Mutating a nanobody against the tryptophan synthase alpha chain

The target is the tryptophan synthase alpha chain: MNRYQETFKRLSCLKEGCFIPFVVLGDPSLETSIKIIETLIKSGADALEIGIPFSDPLADGPTVQKSNLRALSKNNTFFEYFKILKQLRKKNKKLPIGILIYANLVYNQGIDNFYFQCFNSGLDSVLIADVPIEESKIFYNIANKYKINPIFICPPDADADFLYKISLYAQGFIYVLSRPGVTGIKNNTIALPRDFINKIKKYNSVPLLQGFGISNPKQIKEAISSGLSGVICGSAIINIIEKYLNQEKKMIKEIKKFTHLLKLSTKLE

The starting design is a nanobody: EVQLVESGGGLVQTGDSLRLSCAASGSTSPFQVAAWFRQAPGKQRELVARVFLDGSTNYADFAKVRFTISRDTAKQTVYLQMSSLRPEDTAVYYCAVVVDGDPYWGQGTQVTVSS

Predicted starting complex, target first:
Amino acid sequence: MNRYQETFKRLSCLKEGCFIPFVVLGDPSLETSIKIIETLIKSGADALEIGIPFSDPLADGPTVQKSNLRALSKNNTFFEYFKILKQLRKKNKKLPIGILIYANLVYNQGIDNFYFQCFNSGLDSVLIADVPIEESKIFYNIANKYKINPIFICPPDADADFLYKISLYAQGFIYVLSRPGVTGIKNNTIALPRDFINKIKKYNSVPLLQGFGISNPKQIKEAISSGLSGVICGSAIINIIEKYLNQEKKMIKEIKKFTHLLKLSTKLE
Amino acid sequence: EVQLVESGGGLVQTGDSLRLSCAASGSTSPFQVAAWFRQAPGKQRELVARVFLDGSTNYADFAKVRFTISRDTAKQTVYLQMSSLRPEDTAVYYCAVVVDGDPYWGQGTQVTVSS
């Protein structure tokens, strides 16, 4: 049984949702990024999603784009990133660890070599941010060769043909994009309709996690009560990093407090 | 070219068991994924079960206790063992596989469970 299956089984028994923080590796530096990740784990992260820095992160919003720029300014190498990921695995045997990466970085490494490095580093999943499922065949095949879970994004307007395709290919979890409300968008923009969640569940039995726009306990409680298995929280954590760039001790303290608060919000009882 | 043929469907009574088979021809590559879906009249097609290359399985909630998916890699065949059948299990059952990254679907086999 893979690390995602073990984790979701455990959380289901505890009646908790899965909390997955997202950060960009090397933001604000490799050294501080390691401390941030360790803090996220100790504060209740059930799995990790780690972004590999990229110059054109067009699938990401402005907060995450700035995080990529800060990480790139340090001129770290691909080898250094994977050395850190391997050390993270060594310290955390059971924790699911996934990466988010853009296709050009995978191509530059060589697709087979990239997935071999993921396997050798003990990673559990890869999400290629700018490759839709219709164009994912070669990545899917090589991910399976190295037993890496291919993570797919389900858009809020997915049709039946898309849902059938994702139901065959999805492993680990499905990343479900949130949908903004019509009027008053800012006050209730990330709640997914229950009937859409139920529709996805009829096509698929892997856990569904809501991404984008998760920033507070109320949103997490709504996501879990709607039938999602958990949430992915990125920009809210990255905002803390950005706010306290020159105050590392306070940055870590605020990340600890925030992560603990959000993890507690996944508990159903 | 991979072609899938389902068999084993039919008319049964509540409480009966039934075994569906899906045989693939035209490929020597192993299934990366094999799955059963079902579609009741007037409803959308829904997942029943999947089995992955590593032998791990996923089941829909309604199937977890009563149904078992399995595969015979030497025969390129996928099975669905169904027990304790109920009228709400009445549907066309479809086999699907992924081979070398490409999806293939069977034509379906009818299962009808009478009261």

Numbering runs sequentially along each chain, not by an antibody scheme. All structures and binding outcomes here are computed predictions, not measurements.

The nanobody sits against a largely helical surface. Its CDR3 residues A96 and V98, with framework F37 and W105, cover target L168, and V98 also reaches target Y140 and Y169. Binder Q32 and the CDR3 backbone hydrogen bond to target N141, while binder D102 forms a salt bridge with target K137. In CDR2, R50 hydrogen bonds to the target backbone at S167 and A170, and F52 lies against target Q171. Framework L47 pairs its backbone with that of target K202. This is the initial parent sequence, the best so far, against which a mutant is judged.

The first mutant combines S to F at position 56 with A to N at position 96. Predicted engagement of the target wanes sharply. No reliable pose emerges. In the parent, binder S56 only grazes target Q5, whereas A96 rests on target L168. A polar amide may suit that leucine poorly, but the mutations cannot be separated.

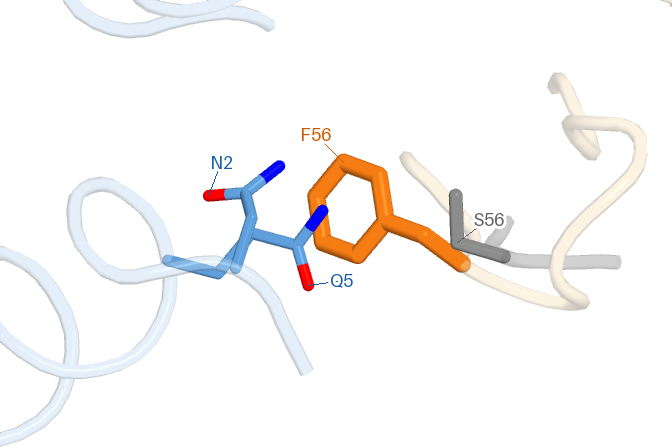
S to F at position 56 near target N2 and Q5, with the old side chain gray, the new one orange and target residues blue. Dashes in these pictures mark polar contacts in a single prediction; the description keeps to bonds found in a majority of the models.

If V to I at position 33 is introduced, the predicted verdict is impaired binding. This CDR1 valine only brushes target Y140 and L168. Isoleucine presses against L168 and Y169, but binder Q32 and V98 lose Y140, and F37 loses L168. I infer that the extra methyl group crowds its neighbours.

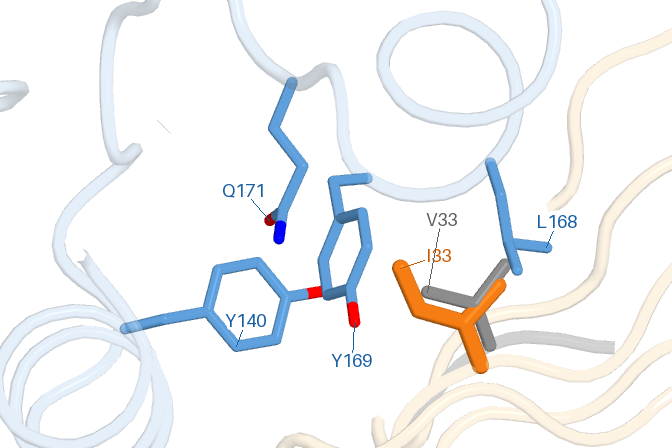
V to I at position 33, with target Y140, L168, Y169 and Q171.

Next come N to Y at position 58 and D to S at position 100. I'd call the pair a loser for predicted binding. The tyrosine settles against target Q5, S205 and V206, which asparagine hardly reached, and serine keeps the backbone bond to target N141. Binder R50 gains a bond to target N204, but binder Q44 and W105 lose target Y203 and L168, respectively. New contacts alone do not guarantee a gain.

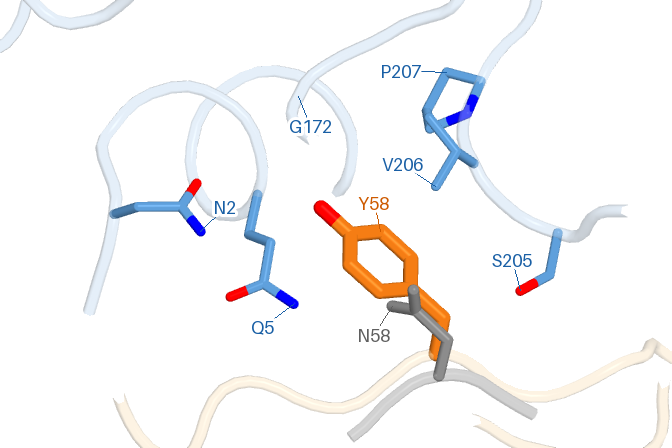
N to Y at position 58, with target Q5, S205 and V206.

Another mutant carries S to T at position 56 and D to L at position 102. Honestly, it looks like a large step backward in the model, which finds no convincing pose. Leucine cannot reproduce the aspartate's salt bridge to target K137. That seems a likelier cause than a methyl group added at the edge of the interface.

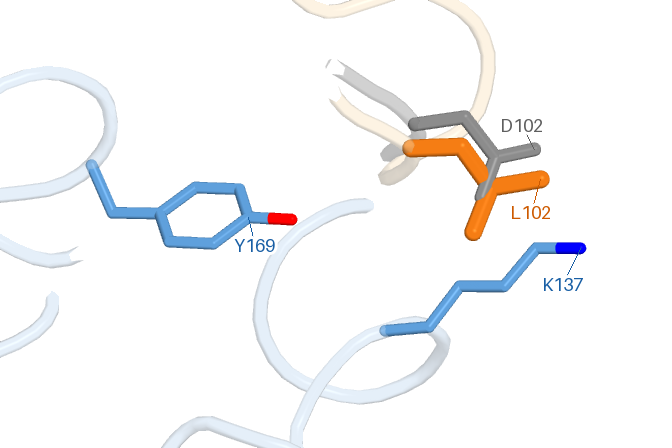
D to L at position 102, with target K137 and Y169.

In silico, F to W at position 52 should leave affinity about the same. Either ring lies against target Q171, and binder R50 picks up a hydrogen bond to target N204. The larger ring apparently fits without adding much, so the parent sequence stands.

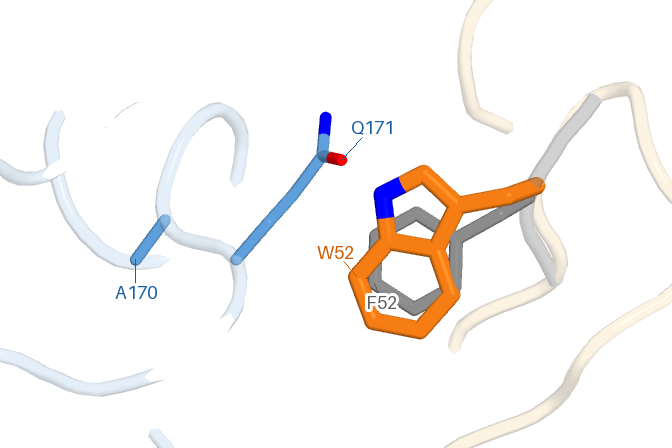
F to W at position 52, with target A170 and Q171.

With S to L at position 29 and F to L at position 52, predicted engagement intensifies. L52 still meets target Q171, so an aromatic ring seems unnecessary there. Position 29 has no lasting target contact before or after. Elsewhere, binder V33 now rests on target L168, and the D100 side chain hydrogen bonds to target N141. Neither mutation can claim sole credit, and both enter the parent sequence.

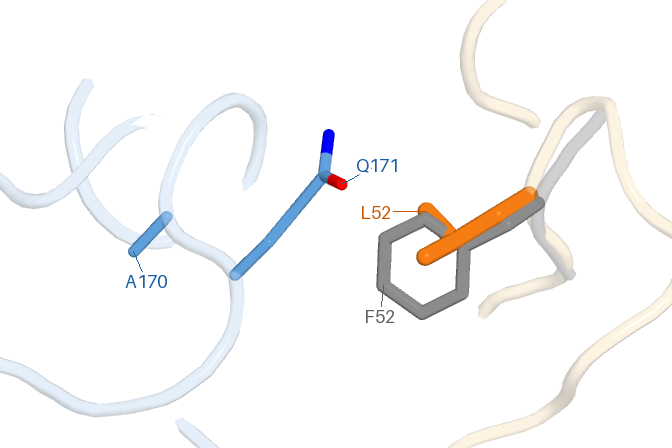
F to L at position 52, with target A170 and Q171.

If D to W at position 54 and P to Y at position 103 are introduced, the predicted verdict is improvement. In CDR2, where aspartate made no sustained contact, tryptophan bonds to the backbone of target N144 and lies against target K147. In CDR3, tyrosine covers target K165, L168 and Y169, where proline only skimmed the last two. Aromatic rings plausibly suit this nonpolar surface, which includes the lysines' hydrocarbon stems.

Binder L53 also gains target N144, and T57 gains a backbone bond to target Q5. Binder V98 and W105 let go of L168, and D102 loses its packing on target K137 while keeping the salt bridge. Both mutations join the parent sequence.

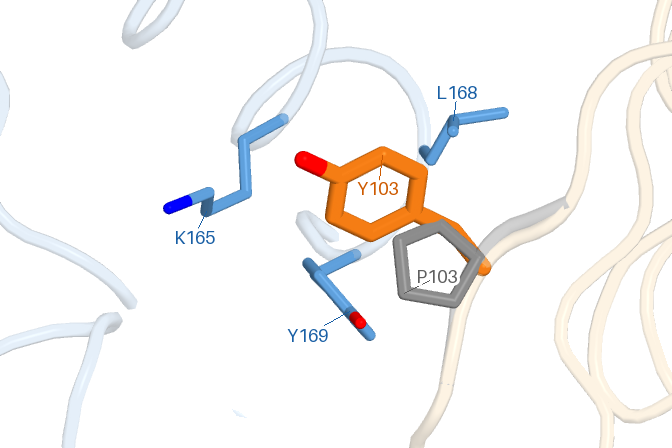
P to Y at position 103, with target K165, L168 and Y169.

Now consider D to S at position 100 with D to K at position 102. I'd call this a heavy loser for predicted binding. Binder position 100 loses its hydrogen bonds to target N141, and the salt bridge to target K137 disappears. Lysine facing lysine probably replaces attraction with repulsion, although either mutation may contribute.

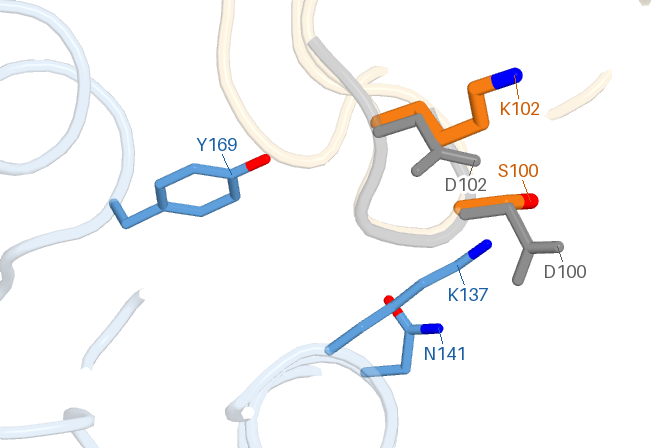
D to S at position 100 and D to K at position 102, with target K137, N141 and Y169.

Honestly, Y to E at position 59 with G to P at position 101 looks like a major predicted setback. Position 59 merely brushes target S205 either way. Binder G101 made backbone bonds to target N141 and Y169, whereas proline just leans on target K137. Binder D100 also loses its backbone bond to N141, and Y103 loses Y169. Proline lacks a backbone NH and restricts the loop's shape, making it the likelier cause.

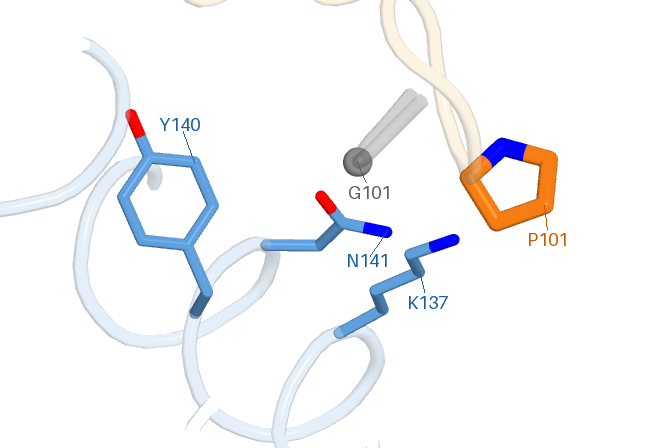
G to P at position 101, with target K137, Y140 and N141.

In silico, T to M at position 57 with Y to F at position 59 should not appreciably alter affinity. Binder position 57 bonds to target Q5 through its backbone, which methionine does just as threonine did. Position 59 stays at the fringe of target S205. Neither mutation is kept.

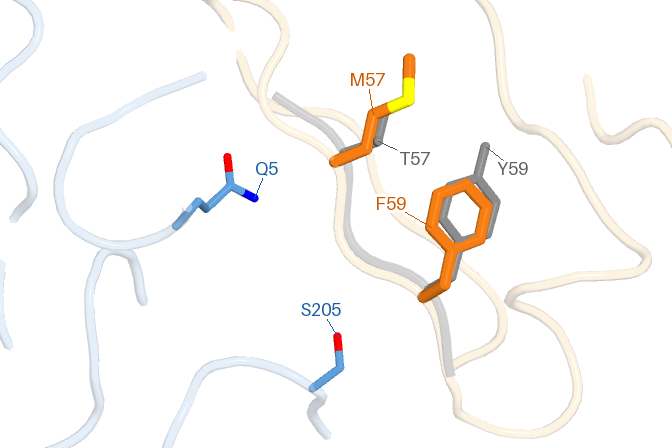
T to M at position 57 and Y to F at position 59, with target Q5 and S205.

With R to F at position 50 and L to F at position 52, predicted engagement falls steeply. The model gives no dependable pose. In the parent, binder R50 hydrogen bonds to the backbone of target S167, L168 and A170, which phenylalanine cannot do. The starting design accommodated F52, so suspicion falls on losing the arginine.

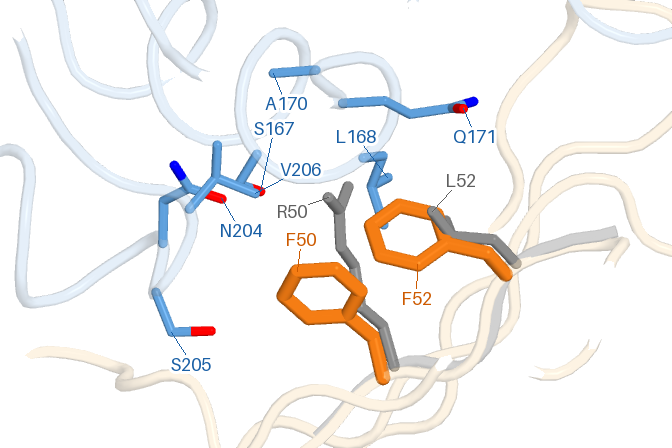
R to F at position 50 and L to F at position 52, with target S167, L168, A170 and Q171.

If R to L at position 50 and D to S at position 100 are introduced, the predicted verdict is severe impairment. Leucine only grazes target S167 and S205. Serine keeps just the backbone bond to target N141, and binder T57 loses target Q5. Both replacements of R50 fit the idea that the target's backbone carbonyls at this helix end need a hydrogen bond donor, though neither was tested alone.

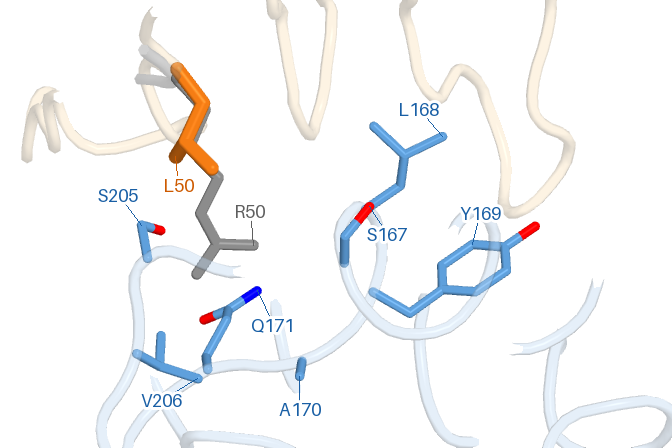
R to L at position 50, with target S167, L168, A170 and S205.

Take L to I at position 52 with Y to A at position 59. I'd call them neutral for predicted binding. Isoleucine still meets target Q171, and removing the ring at 59 changes little. Binder W54 shifts its hydrogen bond from the backbone to the side chain of target N144 and reaches target I148, while binder L53 loses N144. The parent sequence stays.

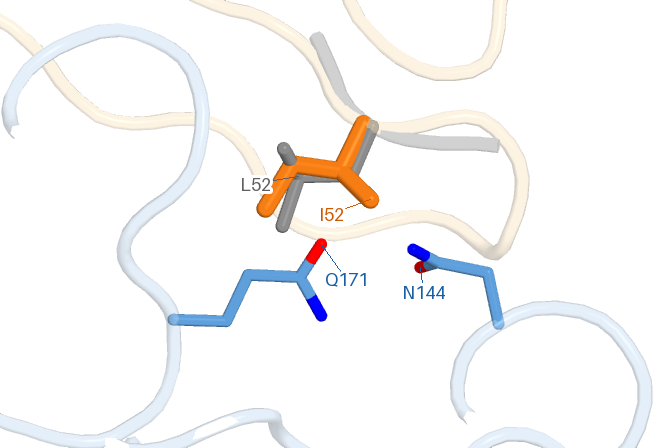
L to I at position 52, with target N144 and Q171.

Honestly, S to T at position 56 looks like a wash in the model. Both side chains make only glancing contact with target N2 and Q5, and the mutation is not kept. This supports blaming leucine at 102 for the earlier paired result, although the parent sequence has since changed.

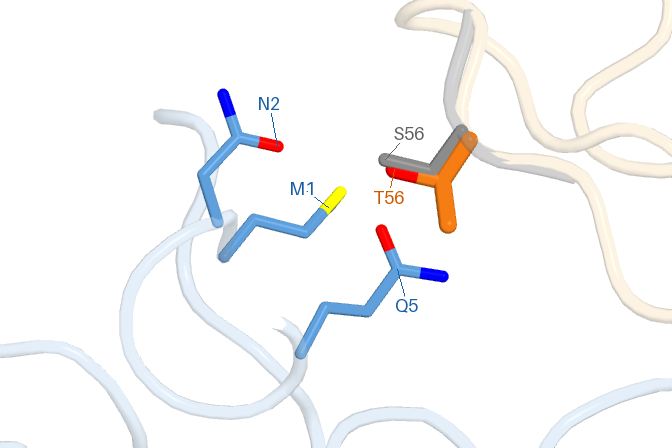
S to T at position 56, with target M1, N2 and Q5.

In silico, D to Q at position 100 with Y to F at position 103 should lower affinity. Glutamine keeps the backbone bond to target N141 but loses the side-chain one. Phenylalanine holds target L168 and Y169 while trading K165 for Y164. Every mutant replacing binder D100 so far ranks lower, but each carries a second mutation, so the aspartate's importance remains an inference.

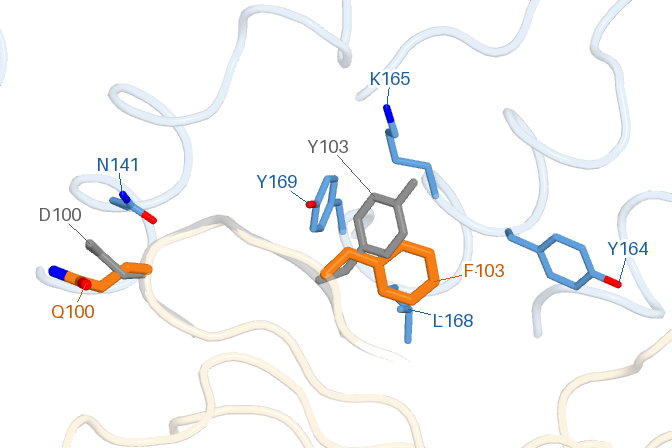
Y to F at position 103 and D to Q at position 100, with target N141, Y164, K165, L168 and Y169.

With V to A at position 33, predicted engagement strengthens. Alanine gives up valine's packing on target L168 and only skims it and Y140. Meanwhile, binder V98 regains L168, and F37 reaches target Y164. Given the isoleucine result, a small residue here seems to let its neighbours seat better. The mutation is carried forward.

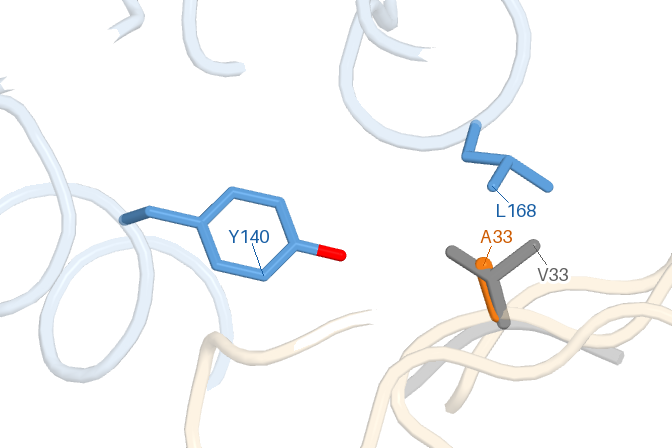
V to A at position 33, with target Y140 and L168.

The best design overall carries L29, A33, L52, W54 and Y103. It has a confidently modelled interface and is predicted to bind far better than the start: EVQLVESGGGLVQTGDSLRLSCAASGSTLPFQAAAWFRQAPGKQRELVARVLLWGSTNYADFAKVRFTISRDTAKQTVYLQMSSLRPEDTAVYYCAVVVDGDYYWGQGTQVTVSS

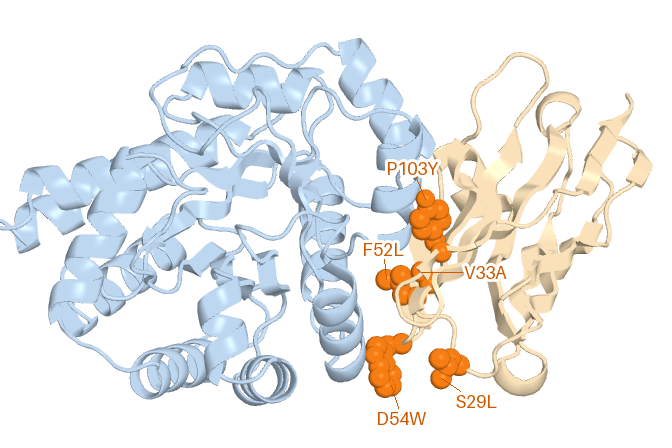
The final complex, with the target pale blue, the binder pale orange and side chains that differ from the start as orange spheres.

For this target, the predictions favor nonpolar coverage of its Y140, Y164, L168 and Y169, shared among binder Q32, F37, A96, V98, Y103 and W105, with a small residue at 33 leaving them room. They also favor specific polar partners: binder R50 for the target backbone at S167 and A170, D102 for target K137, and Q32, D100 and the G101 backbone for target N141. At the edges, binder W54 suits target N144 and K147, while framework E46 and L47 hold target K202 by a salt bridge and a backbone bond.

Binder position 52 accepts several hydrophobic side chains, and positions 56, 57 and 59 tolerate some variation. The predictions argue against extra bulk at 33 and, less directly because the mutations came in pairs, against a hydrophobic residue at 50, an amide at 96, proline at 101, or removing either CDR3 aspartate.